# A nanobody against an acidic patch on a histidine kinase

A tryptophan sat in a loop at one edge of the binding site, close to a strand bearing a glutamate and two arginines. Further glutamates gave the surface an acidic character. The target was a histidine kinase from Actinomycetaceae, possibly a single domain of it, and the binder was a nanobody of 118 residues. All structures and binding effects described here came from computation, and none was measured at the bench.

Target sequence: MAWWTDPDNAATPPVTMDRVAAWLERIGWEYERRRGGDYDEIHTGAGRTQLLIEIPNPRLLSVRGRETYGTGHGPGAQERVAAAATQVNESCWVPSLFALPSQGDATTVATRALVNIEAGANDEQLHDYLGLMTTTTVERFKALRELLGIDDEEEAG

Starting nanobody: QVQLVESGGGLVQAGGSLRLSCAASGSIFDGYRMGWYRQAPGKQRDFLAVIGIYGDTKYADSVKGRFTISRDNAKNTAYLQMNSLKVEDTAVYYCAAIRMGPKKKTYWGQGTQVTVSS

Numbering runs sequentially along each chain and follows no antibody convention. In the starting model, the nanobody's CDR1 formed salt bridges with the target, CDR2 lay against the strand, and CDR3 reached the loop containing the target's Trp29. A script chose the replacements, all in the nanobody, and applied them to the best design so far.

## 1. Position 100

Leucine in place of Met100 was predicted to be neutral. This CDR3 methionine had packed against the target's Glu30, Tyr31 and Thr44. Leucine kept those neighbors and added Glu32 and His43, suggesting that either aliphatic side chain could fill the space. The starting nanobody remained the best design so far.

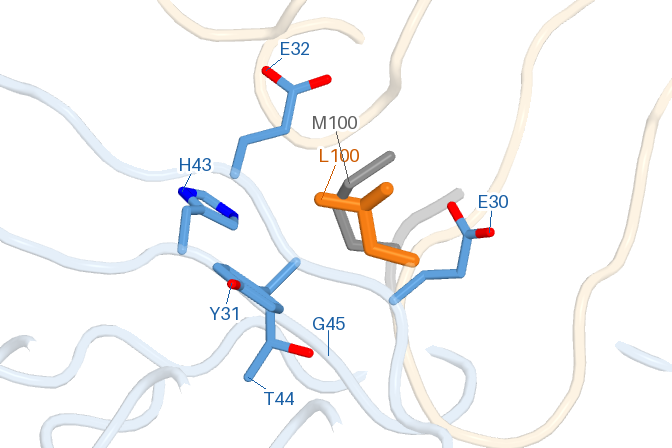
Leucine (orange) in place of Met100 (gray), with the target's Glu30, Tyr31, Glu32, His43 and Thr44 in blue. Each close-up shows one of several predicted models, with close polar atoms joined by dashes; the text follows the consensus of the predictions, so the two can differ.

## 2. Positions 27, 101 and 102

With isoleucine in place of Ser27, histidine in place of Gly101 and lysine in place of Pro102, computed binding went down sharply. No reliable complex emerged. Gly101 had shared a backbone hydrogen bond with the target's Glu30, and Pro102 had rested on its Trp29 and Ala46, while Ser27 was peripheral. Changing neighboring glycine and proline residues may have reshaped CDR3.

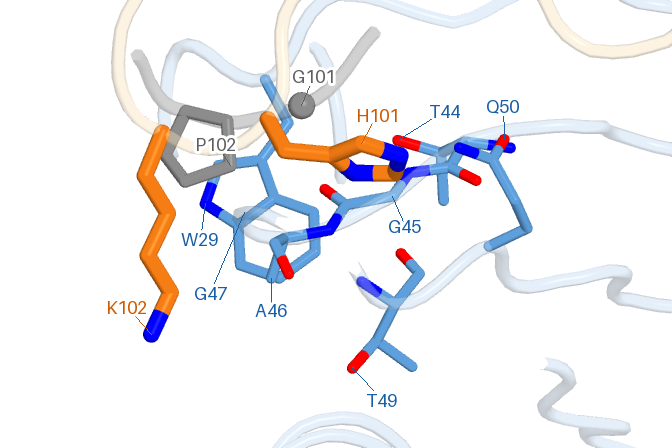
His101 and Lys102, overlaid on the earlier pose, near the target's Trp29, Gly45 and Ala46.

## 3. Positions 31, 33 and 105

Isoleucine in place of Gly31, phenylalanine in place of Arg33 and threonine in place of Lys105 were together predicted to be strongly deleterious. The nanobody could no longer be placed with confidence. Its Arg33 had formed salt bridges with the target's Glu30 and Glu32, which phenylalanine cannot do. The other two residues had only grazed the target, but their replacements may also have contributed.

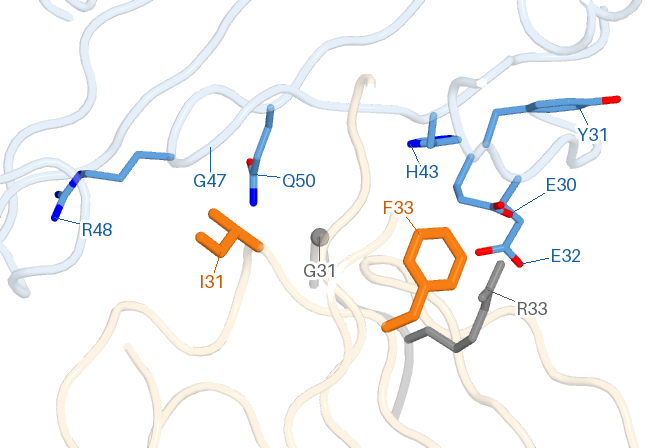
Phe33 and Ile31 near the target's Glu30, Glu32, His43 and Gln50.

## 4. Positions 53, 102 and 107

Computed binding fell steeply with leucine in place of Ile53, alanine in place of Pro102 and histidine in place of Tyr107. The original residues had packed, respectively, on the target's Glu32 and His43, its Trp29 and Ala46, and its Glu154 and Glu155. With three patches altered and no dependable pose, the cause stayed unresolved.

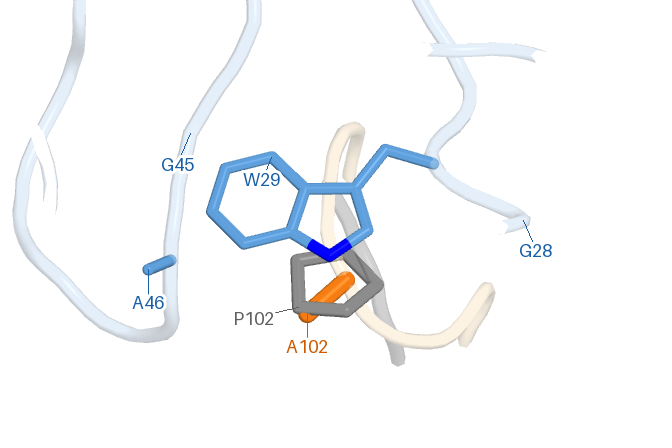
Alanine in place of Pro102 beside the target's Trp29 and Ala46.

## 5. Positions 53, 98 and 100

A design with serine in place of Ile53, threonine in place of Ile98 and phenylalanine in place of Met100 was predicted to be deleterious. Its binding mode was uncertain. Ile98 had made no lasting contact, but the other two had covered the target's surface around Glu32 and Thr44. Serine may have been too small, or phenylalanine too rigid.

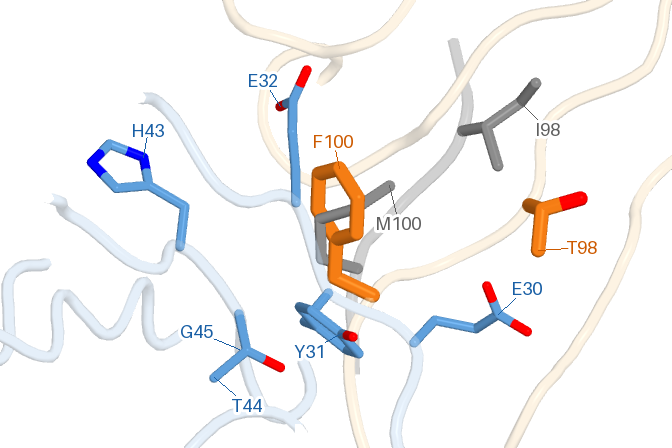
Phe100 and Thr98, with the target's Glu30, Tyr31, His43 and Thr44.

## 6. Position 102

Tyrosine in place of Pro102 left computed binding about the same. The aromatic residue still packed on the target's Trp29 and Ala46, and it added a backbone hydrogen bond with Gly45. The nanobody's Lys104 gained a salt bridge to the target's Glu30, while its Arg33 lost one and its Met100 gave up some packing. Gains and losses apparently balanced, and proline was retained.

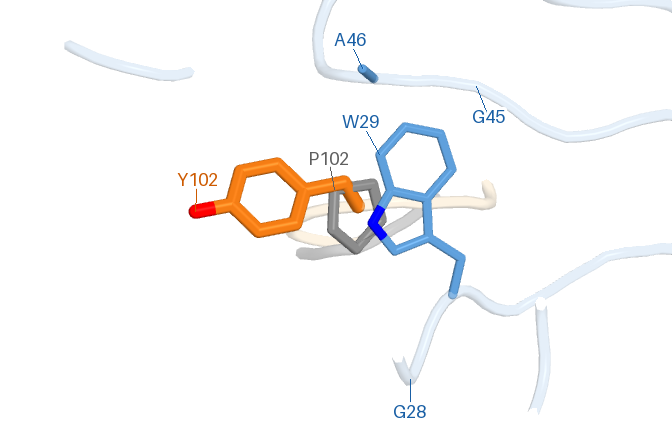
Tyrosine in place of Pro102 beside the target's Trp29, Gly45 and Ala46.

## 7. Position 102

Phenylalanine in place of Pro102 was predicted to be neutral. Like tyrosine, it lay against the target's Trp29 and bonded through its backbone to Gly45, although it lost Ala46. The same exchange of salt bridges occurred, so the tyrosine hydroxyl seemed to matter little. The starting nanobody was kept.

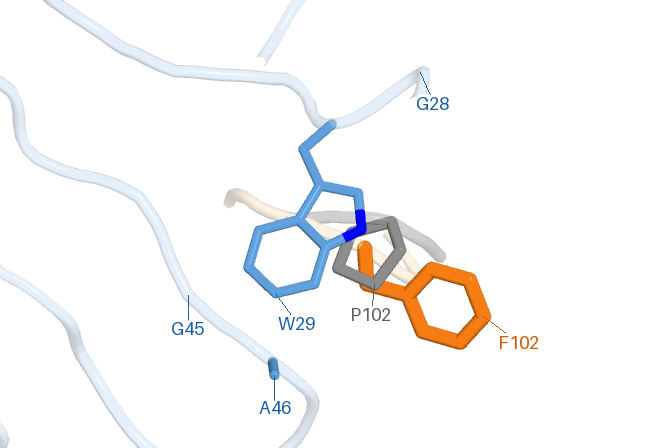
Phenylalanine in place of Pro102 beside the target's Trp29, Gly45 and Ala46.

## 8. Positions 31, 54 and 99

Arginine in place of Gly31, tryptophan in place of Tyr54 and tyrosine in place of Arg99 sent computed binding far down. No trustworthy pose remained. Tyr54 had covered the target's Glu32, Arg33, Arg34 and His43, and Arg99 had paired with its Glu153. Added bulk and the loss of that ion pair were both plausible causes.

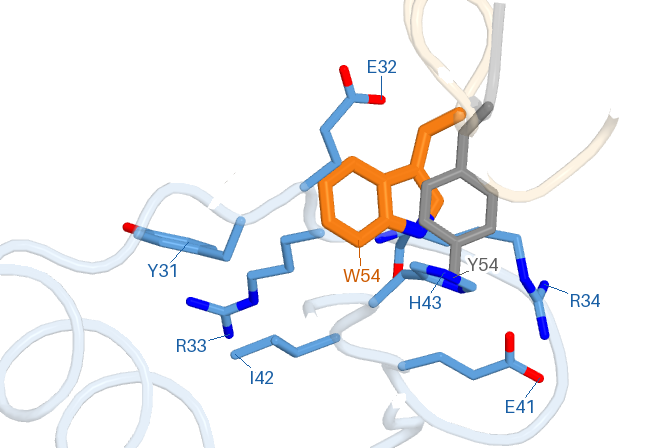
Trp54, overlaid on the earlier pose, near the target's Glu32, Arg33, Arg34 and His43.

## 9. Positions 53, 100 and 101

The combination of tyrosine in place of Ile53, serine in place of Met100 and tyrosine in place of Gly101 was predicted to be highly deleterious. The model found no convincing complex. All three original residues had met the target between Glu30 and Glu32. Serine offered less nonpolar surface than methionine, and the tyrosines may have crowded this close approach.

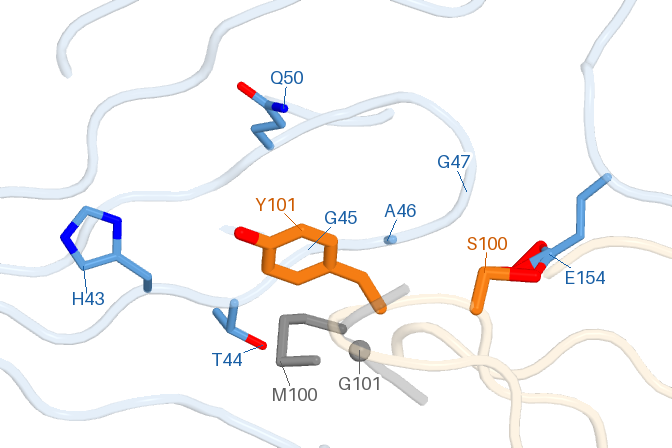
Tyr101 and Ser100 near the target's His43, Thr44, Gly45 and Ala46.

## 10. Positions 30, 52 and 101

Given glutamate in place of Asp30, isoleucine in place of Gly52 and alanine in place of Gly101, computed binding dropped markedly. The pose became indeterminate. Asp30 had paired with the target's Arg66, and glutamate preserved the charge but lengthened the reach. Both glycines had been near the target, where a side chain could cause a clash or restrict the backbone.

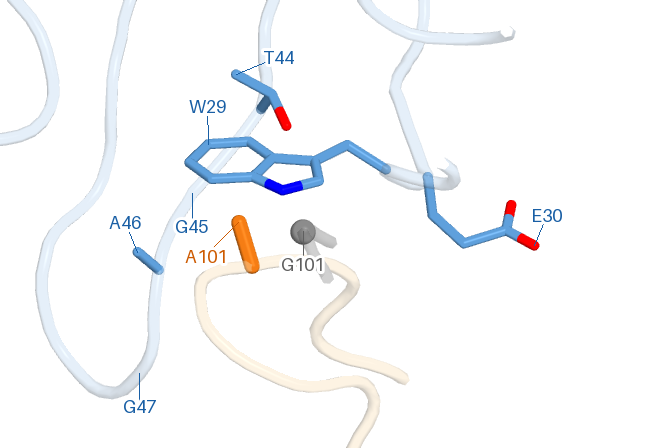
Ala101, overlaid on the earlier pose, near the target's Trp29, Glu30 and Thr44.

## 11. Position 54

With leucine in place of Tyr54, computed binding went up. Leucine kept the packing on the target's Glu32, Arg34 and His43 but released its Arg33, and the backbone at this CDR2 position formed hydrogen bonds to Glu32 and Arg34. The nanobody's Met100 also reached the target's Glu32, and its Gly101 bonded to Thr44. A side chain without the hydroxyl may have settled more comfortably against the strand. This became the best design so far.

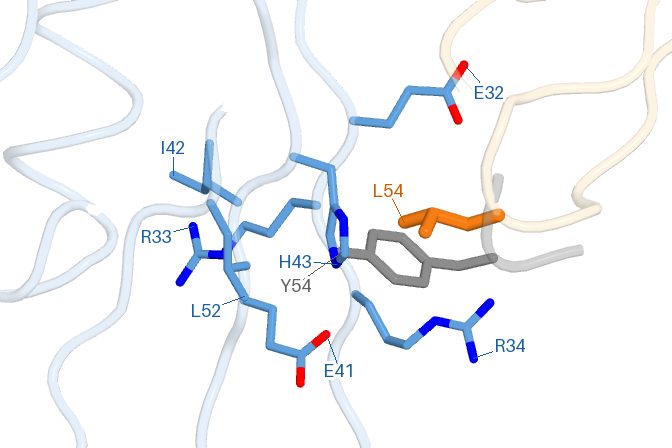
Leucine in place of Tyr54 beside the target's Glu32, Arg33, Arg34 and His43.

## 12. Positions 33, 54 and 107

Alanine in place of Arg33, phenylalanine in place of Leu54 and phenylalanine in place of Tyr107 were jointly predicted to be deleterious. The nanobody shifted, losing the salt bridges to the target's Glu30 and Glu32, and Phe54 landed on another patch, including Gln50, Leu52 and Arg66. Tyr107 had contributed little contact. The arginine may have held the nanobody in register, although this design did not isolate it.

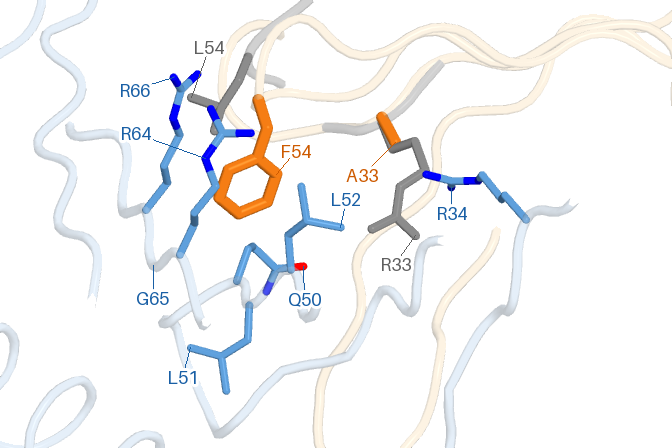
Phe54 and Ala33, with the previous binder overlaid on the new pose, near the target's Arg34, Gln50, Leu52 and Arg66.

## 13. Position 53

Serine in place of Ile53 lowered computed binding drastically. Isoleucine had packed on the target's Glu32 and His43 while its backbone bonded to Glu32, and without it no credible pose was found. Serine has the same backbone groups, so the missing nonpolar bulk was the likelier cause. It could also have accounted for the decline in design 5.

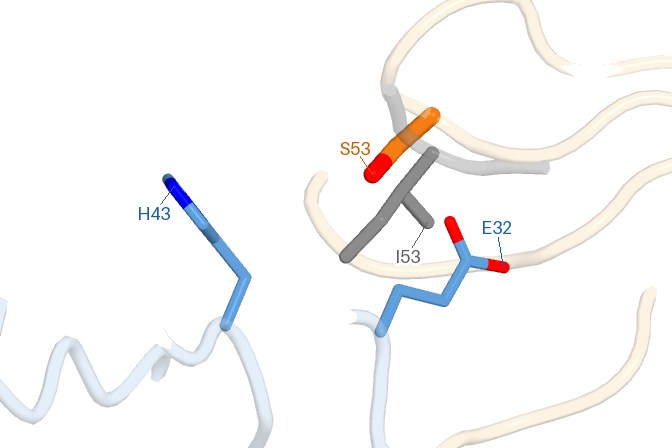
Ser53, overlaid on the earlier pose, near the target's Glu32 and His43.

## 14. Position 99

Phenylalanine in place of Arg99 was predicted to be severely deleterious. The complex lost its defined arrangement, even though this arginine only brushed the target's Glu30 and Glu153 in the best design so far. Such slight contacts did not explain the result. An aromatic ring may have been ill suited to these polar surroundings.

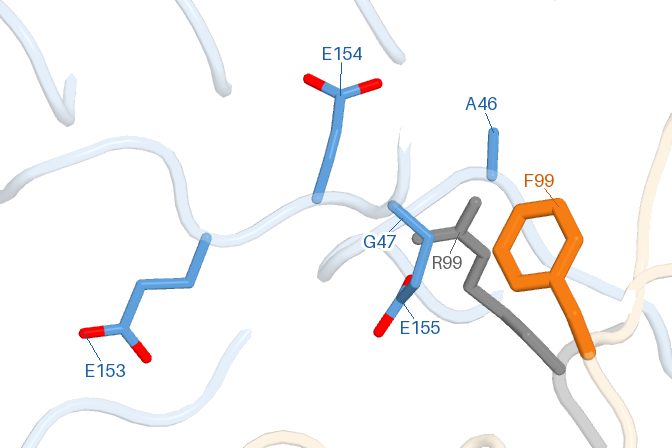
Phenylalanine in place of Arg99 near the target's Gly47, Glu153 and Glu154.

## 15. Position 102

Computed binding went down a long way with valine in place of Pro102. Proline had lain on the target's Trp29 and Ala46, whereas valine gave no settled pose. Since tyrosine and phenylalanine had been tolerated in the starting nanobody, proline's fixed backbone was probably not essential. A ring may have fitted the tryptophan better than a short, branched side chain.

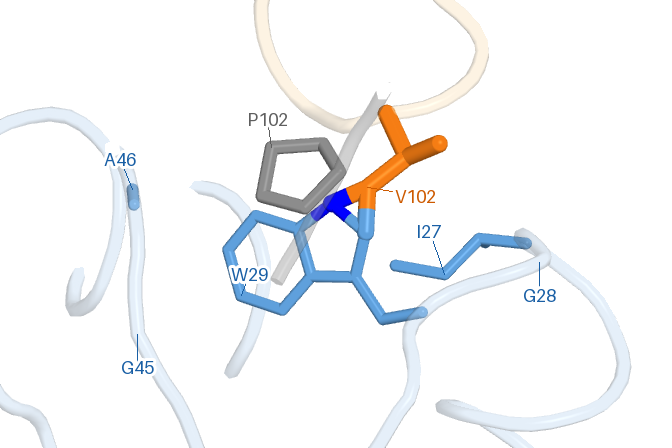
Valine in place of Pro102 beside the target's Trp29, Gly45 and Ala46.

## 16. Position 32

For phenylalanine in place of Tyr32, computed binding held roughly steady. Removing the hydroxyl from this CDR1 residue cost a hydrogen bond to the target's Glu153, while the nanobody's Arg99 gained a salt bridge with Glu154. Contacts with the target's acidic tail appeared interchangeable. Design 11 remained the best design so far.

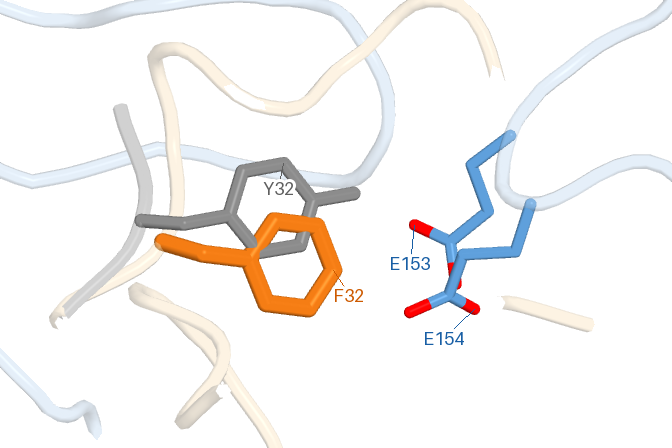
Phenylalanine in place of Tyr32 near the target's Glu153 and Glu154.

## 17. Positions 100, 101 and 107

Glutamate in place of Met100, arginine in place of Gly101 and alanine in place of Tyr107 were predicted to be very deleterious as a set. No pose could be assigned reliably. Glutamate put a negative charge where methionine had packed on the target's Glu30 and Glu32. Arginine added bulk where glycine had bonded to the target's Glu30 and Thr44. Either could have disrupted the fit, whereas Tyr107 had been marginal.

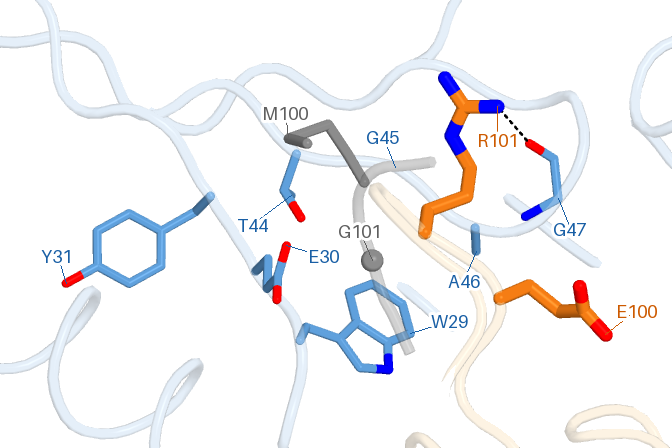
Arg101 and Glu100 near the target's Trp29, Glu30, Tyr31 and Thr44.

## 18. Positions 28, 54 and 99

With asparagine in place of Ile28, phenylalanine in place of Leu54 and glutamate in place of Arg99, computed binding went up substantially. Ile28 had packed on the target's Arg48, whereas asparagine lay against its Gln50 and hydrogen-bonded to it, a natural pairing of amides. Phe54 gave up leucine's backbone bonds but covered the target's Glu32, Arg33, Arg34 and His43. Glu99 scarcely touched the target, so its contacts revealed little. No replacement could be credited alone, and all three were carried forward.

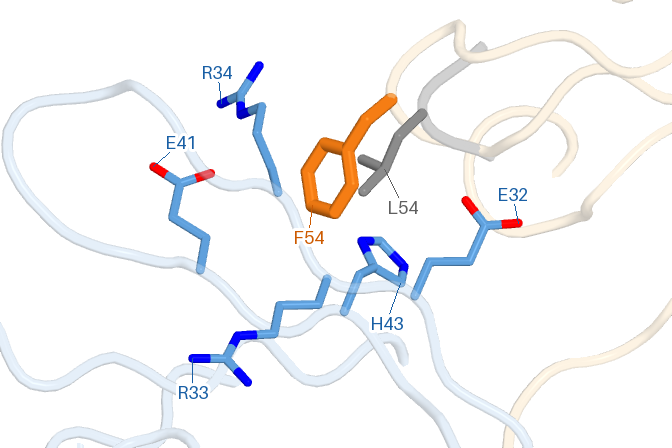
Phenylalanine in place of Leu54 beside the target's Glu32, Arg33, Arg34 and His43.

## The resulting nanobody

Design 18 was the best overall, differing from the start by Asn28, Phe54 and Glu99. Its predicted binding was far better than the starting nanobody's, although the modelled interface carried only moderate confidence.

Final nanobody: QVQLVESGGGLVQAGGSLRLSCAASGSNFDGYRMGWYRQAPGKQRDFLAVIGIFGDTKYADSVKGRFTISRDNAKNTAYLQMNSLKVEDTAVYYCAAIEMGPKKKTYWGQGTQVTVSS

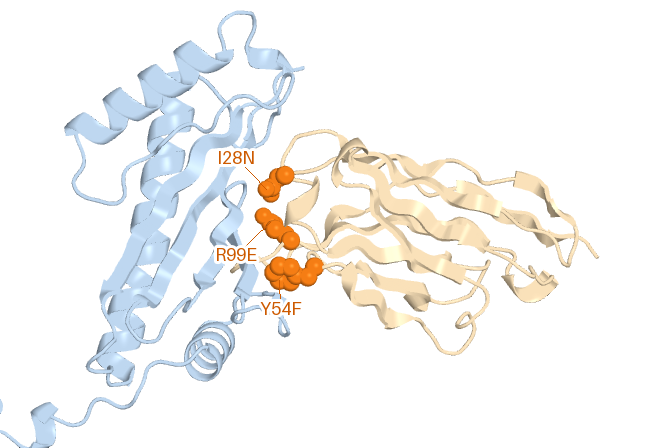
The final complex, with the target in pale blue, the binder in pale orange and the side chains that differ from the start as orange spheres.

## What the target wanted from a binder

The predictions favored an interface centered on the target's stretch from Trp29 to Arg34, together with His43. In CDR2, that meant nonpolar bulk: isoleucine at 53, and leucine or phenylalanine at 54. In CDR1, the best model used Arg33 against the target's Glu30 and Glu32, Asp30 against its Arg66, and Asn28 against its Gln50, though none of these was tested alone.

In CDR3, the predictions favored methionine or leucine at 100 and proline or an aromatic ring at 102, facing the target's Trp29. Glycine was the prudent choice at 101, since every design that replaced it fared poorly, albeit always with other replacements present. Position 99 did not need a positive charge, despite the acidic surface.

The clearest choices to avoid were serine at 53, phenylalanine at 99 and valine at 102, each of which was enough by itself to cause a large loss of predicted binding.